# A nanobody against a DUF2294 family protein

The target is a DUF2294 family protein from Bacillaceae.

Target sequence: MNETSSEIEIRTLKRDIAQVYNRVNQEFYATGVRSQRVDVYDDRIIIFAKHKRVTAFKALSKNFWELTTYADAALIVEFKIKLKKIVEDVTGMKVISVLKDYDPESEDAVCVVIFDEKIL

Starting nanobody, numbered sequentially along the chain: QVQLVETGGGLVQPGGSLRLSCTASGFTVSRRNMNWVRQAPGKGLEWLSGITGSSGTTYYADSVKGRFTISRDNAKNTLYLQMNSLQPDDTAVYFCARSFSYGRLEDLAYWGQGTQVTVSS

Computed backbone of the complex, before any changes:
């Protein structure tokens, strides 16, 4: 059975986004993701991932929780900036927003990339 | 509906030049990665060039680097391939195609019908 044009685009988009996300995660967290899921819906991509917290932040969090809370948030800001640029380059589409959060206790991350138009 | 229509093919002498056009409908060319591909008689598909959507970064296969130039006119929603220093080995059907990736034939999702380029004396 041959893929339709939209199935080809969904498959290639999910593959490339997963690859890009993992590389950016390695840059900012010194580790890739150990699991991830990429969903495509309307004008956005939704990425779910698990990965370890920065080791130094984990080590400091008990006694320096304000510092590590700020550091986690600052990483997310820089991550979103980098991801936006790379996703625009890879997909050719215009990104209007990247939303991201990370829970260091469960090691769960969520990221939503919102485009200026429908993907499909 | 997404449609791509190539024009501008024809017969040209060795050393000559030709510009191919690909007019898109159903989407905006500056919002997708666009590609040129060719198929010579009896041969497989060969990826030639790509242009990224938002950034407009261009890429070329080694076989055409320096001779071919990809460009676009966003007001006309049209992709171009300027082909210079054409040789008989450039004889092929030329296609434009849309993708979320560049440089991979299996990732090209929407194709035009192709336009014939023949380089012969």
């Amino acid at each position: 059975m041959n893929e339709t044009s939209s199935e080809i685009e969904i498959r290639t988009l999910k593959r490339d986004i997963a690859q890009v996300y993992n590389r950016v995660n390695q840059e900012f967290y010194a580790t890739g993701v150990r699991s991830q899921r990429v969903d495509v819906y309307d004008d956005r991509i939704i990425i779910f991932a698990k990965h370890k917290r920065v080791t130094a932040f984990k080590a400091l969090s008990k006694n320096f929780w304000e510092l590590t809370t700020y550091a986690d948030a600052a990483l997310i800001v820089e991550f979103k900036i980098k991801l936006k640029k790379i996703v625009e380059d890879v997909t050719g589409m215009k990104v209007i927003s990247v939303l991201k959060d990370y829970d260091p206790e469960s090691e769960d991350a969520v990221c939503v990339v919102i485009f200026d138009e429908k993907i499909l | 509906q997404v449609q791509l229509v190539e024009t501008g093919g024809g017969l040209v002498q060795p050393g000559g030049s030709l510009r191919l056009s690909c007019t898109a409908s159903g989407f905006t060319v500056s919002r997708r990665n666009m590609n040129w591909v060719r198929q010579a008689p009896g041969k497989g598909l060969e990826w030639l060039s790509g242009i990224t959507g938002s950034s407009g970064t261009t890429y070329y296969a080694d076989s055409v680097k320096g001779r071919f130039t990809i460009s676009r006119d966003n007001a006309k929603n049209t992709l171009y391939l300027q082909m210079n220093s054409l040789q008989p080995d450039d004889t092929a059907v030329y296609f434009c195609a849309r993708s979320f990736s560049y440089g991979r034939l299996e990732d090209l999702a929407y194709w035009g019908q192709g336009t014939q380029v023949t380089v012969s004396s």

All structures and binding outcomes here come from computed predictions, not measurements.

## The binder against the target's helix and loops

What happens when CDR3 takes Arg104Trp and Ala109His? The pair is predicted to be very harmful, and no reliable bound structure emerges. Arg104 originally lies near the target's like-charged Arg15, while Ala109 nestles against target Ser5, Ile8 and Glu9 and hydrogen-bonds to Ser5 through its backbone. Histidine may crowd that helical surface, though the tryptophan could also be responsible. The start remains the current lead.

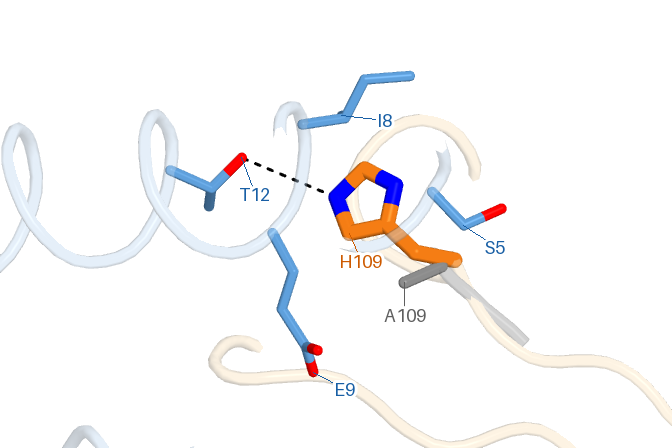
Ala109His, with the old side chain gray, the new one orange, and target Ser5, Ile8, Glu9 and Thr12 blue. The close-ups each come from a single predicted structure, whose polar contacts are dashed; some don't hold up in repeat predictions, and the text doesn't count them.

How about Arg32Met in CDR1 with Tyr110Gln in CDR3? This trial is also predicted to be very harmful, leaving the binder's placement uncertain. In the current lead, Arg32 rests on target Met93, forms a salt bridge with Glu117 and hydrogen-bonds to the Ile119 backbone, while Tyr110 covers target Ser5 and Glu9. Methionine lacks the charge and hydrogen-bond donors, glutamine lacks the ring, and either loss could matter.

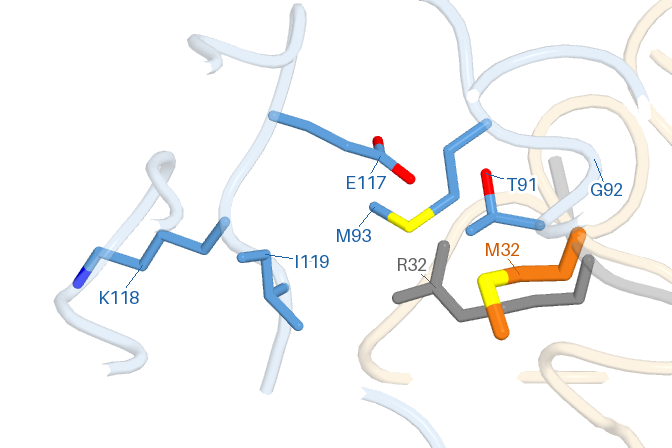
Arg32Met beside target Met93, Glu117, Lys118 and Ile119.

What do Phe100Lys and Ser101Trp do in CDR3? Together they are predicted to be severely harmful, with no dependable complex. Phe100 lies against target Glu9, Leu13, Thr91, Met93 and Ile119, a largely hydrophobic patch where burying a lysine would probably be costly. Ser101 only grazes the target, but a bulky tryptophan there might add trouble of its own.

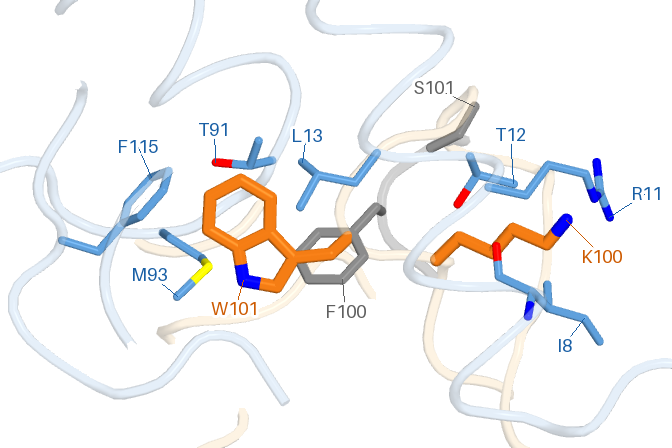
Phe100Lys and Ser101Trp, overlaid on the earlier pose, with target residues including Thr12, Leu13, Thr91 and Met93.

And Arg98Glu alone, at the start of CDR3? It is predicted to be very harmful, and the binder cannot be placed with confidence. Arg98 forms a salt bridge with target Glu9, so reversing its charge presumably turns attraction into repulsion. Here the effect belongs to a single substitution.

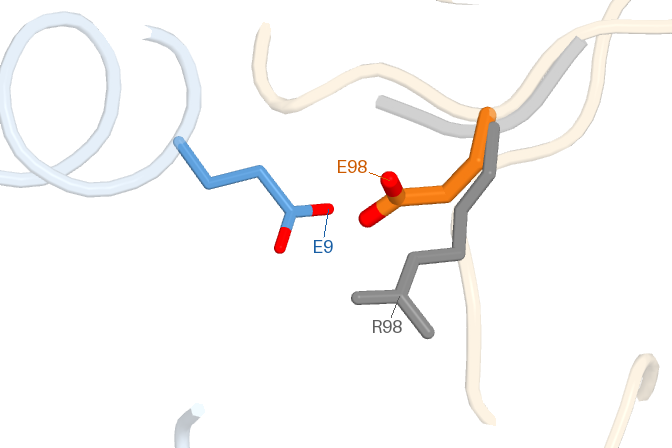
Arg98Glu, overlaid on the earlier pose, with target Glu9.

## CDR1 and the surrounding contacts

What follows from Arg31His in CDR1 and Ala109Leu in CDR3? The combination is predicted to be harmful. Arg31 forms a salt bridge with target Asp116 and leans on Lys94 and Glu117, whereas the mostly neutral histidine offers just a hydrogen bond to Glu117. Leu109 still meets target Ile8 and Glu9 but loses Ser5.

Elsewhere, binder Phe100 parts from target Leu13, Met93 and Ile119. New contacts, including a salt bridge from binder Arg104 to target Asp16, apparently fail to compensate.

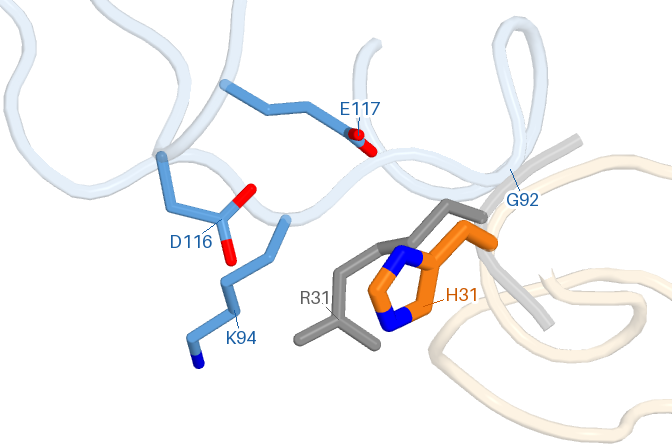
Arg31His near target Lys94, Asp116 and Glu117.

Where do two serines, Asn33Ser in CDR1 and Ala109Ser in CDR3, leave the design? They are predicted to be harmless but bring no gain. Position 33 loses its hydrogen bond to the target's Val90 backbone, while Ser109 keeps alanine's contacts and adds a hydrogen bond to target Glu9. The salt bridge to target Glu117 passes from binder Arg32 to Arg31, and binder Ser54 loses its backbone bond to target Gly92. Gains and losses may cancel, and the start is retained.

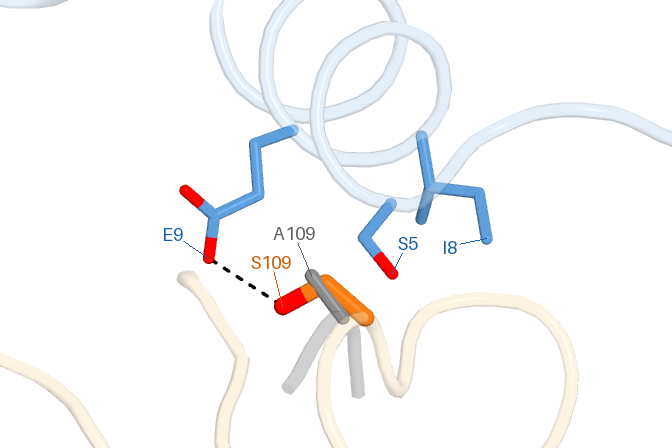
Ala109Ser with target Ser5, Ile8 and Glu9.

What if CDR1 receives Ser30Arg and Arg32Lys? These are predicted to be harmful. Position 30 merely brushes target Gly92 either way. Lys32 keeps the hydrogen bond to the target's Ile119 backbone but loses the Glu117 salt bridge and the contact with Met93. This suggests that arginine's broad, forked tip matters beyond its charge, although the trial does not isolate it.

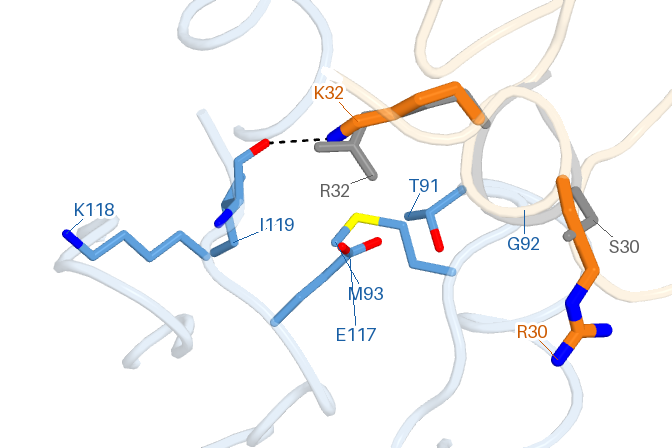
Ser30Arg and Arg32Lys with target Gly92, Met93, Glu117 and Ile119.

How do Arg31Lys in CDR1 and Ser54Thr in CDR2 fare? They are predicted to be helpful, and both enter the current lead. Lys31 forms salt bridges with target Asp116 and Glu117, where arginine bridges only to Asp116. Thr54 preserves the backbone-to-backbone bond with target Gly92 and adds hydrogen bonds to the backbones of Gly92 and Met93. Either substitution could account for the gain by fitting the target's loops more closely.

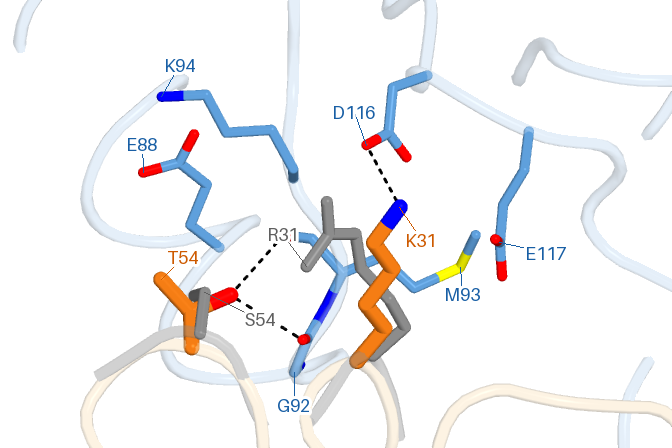
Arg31Lys and Ser54Thr with target Gly92, Met93, Asp116 and Glu117.

On this new background, what comes of Arg32Gly in CDR1 with Arg98Tyr in CDR3? The pair is predicted to be very harmful, yielding no trustworthy bound arrangement. Glycine removes the side chain that reaches target Met93, Glu117 and the backbones of Lys118 and Ile119. Tyrosine cannot replace the salt bridge to target Glu9. The binder plausibly loses its hold on loop and helix at once.

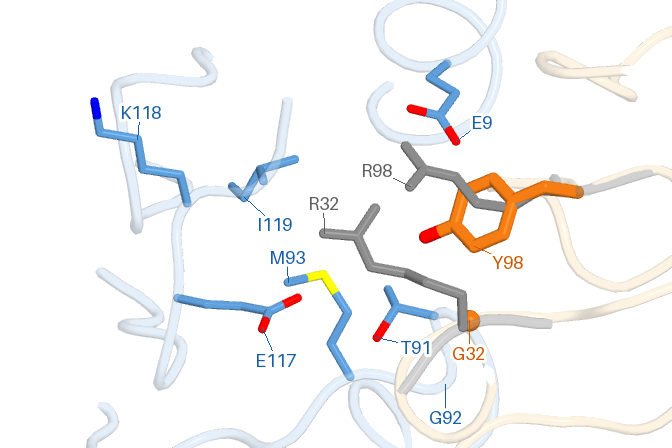
Arg32Gly and Arg98Tyr, overlaid on the earlier pose, with target Glu9, Met93, Glu117 and Ile119.

## CDR3 along the helix, and the edges of the interface

What is the effect of Tyr102Ile and Arg104Lys, both in CDR3? This trial is predicted to be helpful, so both substitutions carry forward. Position 102 has no lasting contact with the target before or after, and position 104 still holds a positive charge near target Arg15. The contacts do not explain the improvement.

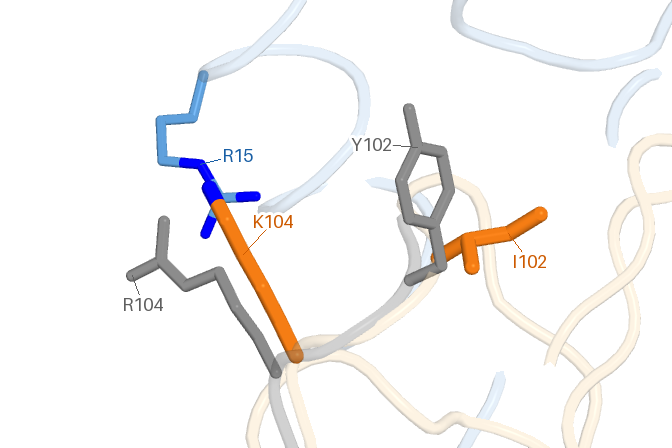
Tyr102Ile and Arg104Lys with target Arg15.

What about Lys104Asn in the same loop? It is predicted to be harmless, leaving the design about level. Asparagine removes the like charge near target Arg15 and makes no stable contact itself. Binder Asp107 gains a salt bridge to target Arg11, absent in the current lead, and no longer sits close to target Asp16. Since these changes bring no benefit, the repulsion at position 104 seems to cost little. Lys104 stays.

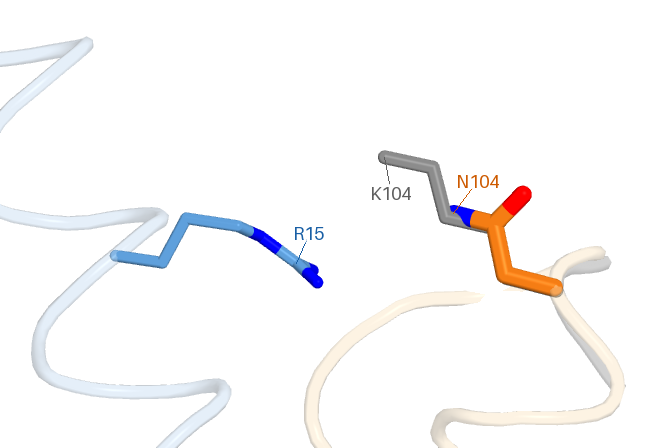
Lys104Asn with target Arg15.

How does the design respond to Lys31Tyr in CDR1 and Ala109Thr in CDR3? They are predicted to be strongly harmful, and no convincing complex results. Tyrosine cannot reproduce lysine's salt bridges to target Asp116 and Glu117, and branched threonine may fit poorly where alanine meets the helix. Their separate effects are unknown.

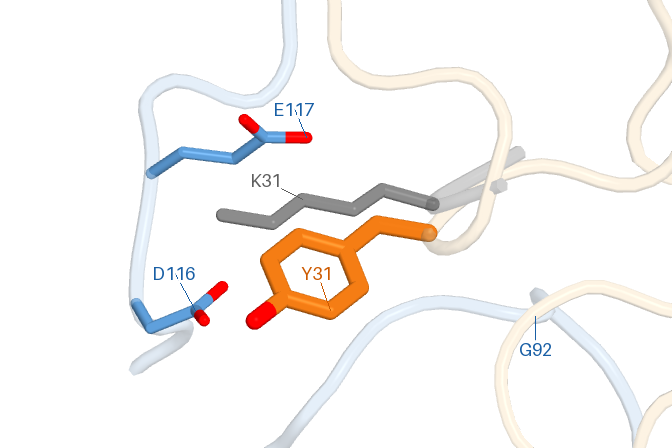
Lys31Tyr with target Gly92, Asp116 and Glu117.

What happens with Ser101Gln and Asp107Val in CDR3? The change is predicted to be very harmful. Gln101 turns a glancing contact with target Asp16 into a hydrogen bond, but Val107, though still against target Thr12, loses the salt bridge to Arg15. CDR1 contacts shift too: among other changes, Arg32 gains a bridge to target Glu9, Lys31 loses its bridge to target Glu117, and Asn33 loses its bond to target Val90. Removing an acid beside the helix's arginines is a likely contributor.

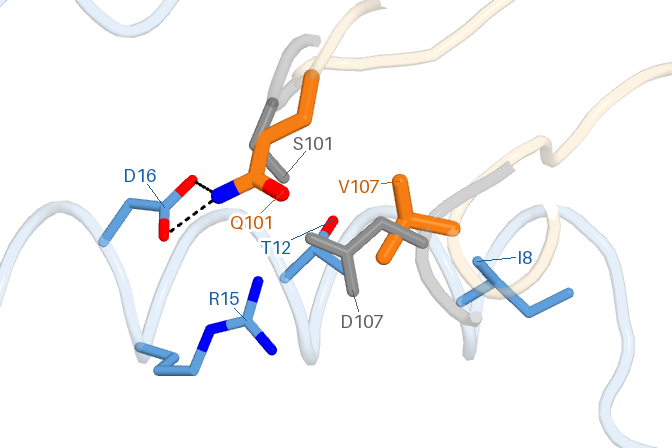
Ser101Gln and Asp107Val with target Ile8, Thr12, Arg15 and Asp16.

What does Ser99Gly do by itself in CDR3? It is predicted to be helpful and joins the current lead. Serine has no consistent target contact, and glycine only skims target Glu9, but other CDR3 residues engage more fully. Phe100 adds contact with target Thr12, and the Glu106 backbone hydrogen-bonds to target Arg11. Asp107 forms a salt bridge with that same arginine and is no longer near target Asp16. Glycine's small size and flexibility may let the loop settle against the helix.

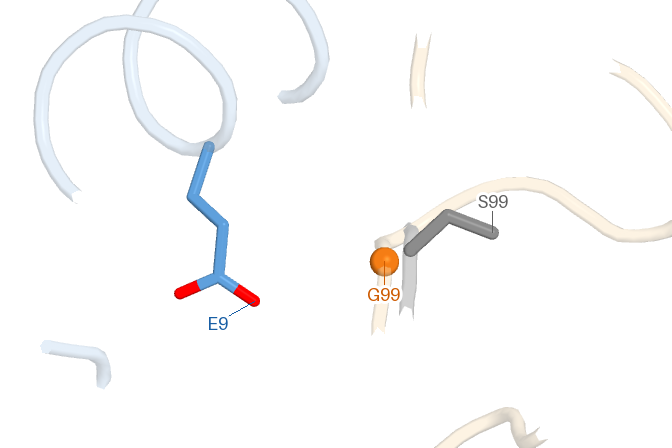
Ser99Gly with target Glu9.

What if Thr54Ser in CDR2 and Lys104Arg in CDR3 restore the starting residues there? The pair is predicted to be harmless, with no advantage, so the current lead stands. Ser54 keeps the backbone-to-backbone bond with target Gly92 but drops the additional hydrogen bond, and Arg104 remains near target Arg15. The earlier gains may therefore owe more to Lys31 and Ile102, although opposing effects here could also cancel.

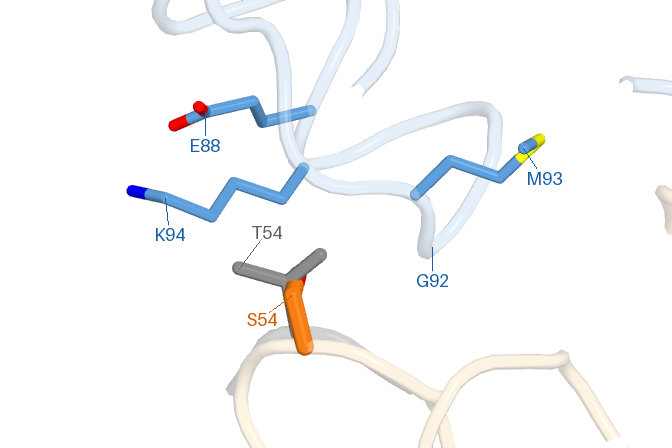
Thr54Ser with target Glu88, Gly92, Met93 and Lys94.

## The whole interface

The best design overall carries Arg31Lys, Ser54Thr, Ser99Gly, Tyr102Ile and Arg104Lys. It is predicted to bind far better than the start, with a confidently modelled interface.

Final sequence: QVQLVETGGGLVQPGGSLRLSCTASGFTVSKRNMNWVRQAPGKGLEWLSGITGTSGTTYYADSVKGRFTISRDNAKNTLYLQMNSLQPDDTAVYFCARGFSIGKLEDLAYWGQGTQVTVSS

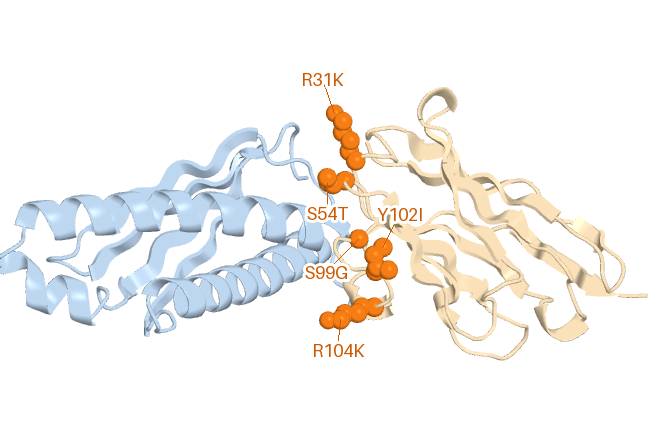
The final complex, with the target pale blue, the binder pale orange and the side chains that differ from the start as orange spheres.

What does this target want from a binder? The predictions favor a hydrophobic anchor, Phe100, against target Leu13, Met93 and Ile119, with complementary charges around it. In CDR1, they favor Lys31 and Arg32 facing the target's acidic loop at Asp116 and Glu117. Along the helix, they favor Arg98 opposite target Glu9, Asp107 opposite target Arg11 and Arg15, glycine at 99, and a small alanine or serine at 109 beside Tyr110. Position 54 appears to accept serine or threonine, and position 104 lysine, arginine or asparagine.

The clearest thing to avoid is an acid at binder position 98. On the less direct evidence of paired substitutions, the predictions also disfavor a charge at 100, replacing Arg32, removing the charge at 31 or 107, and bulky or branched side chains at 109.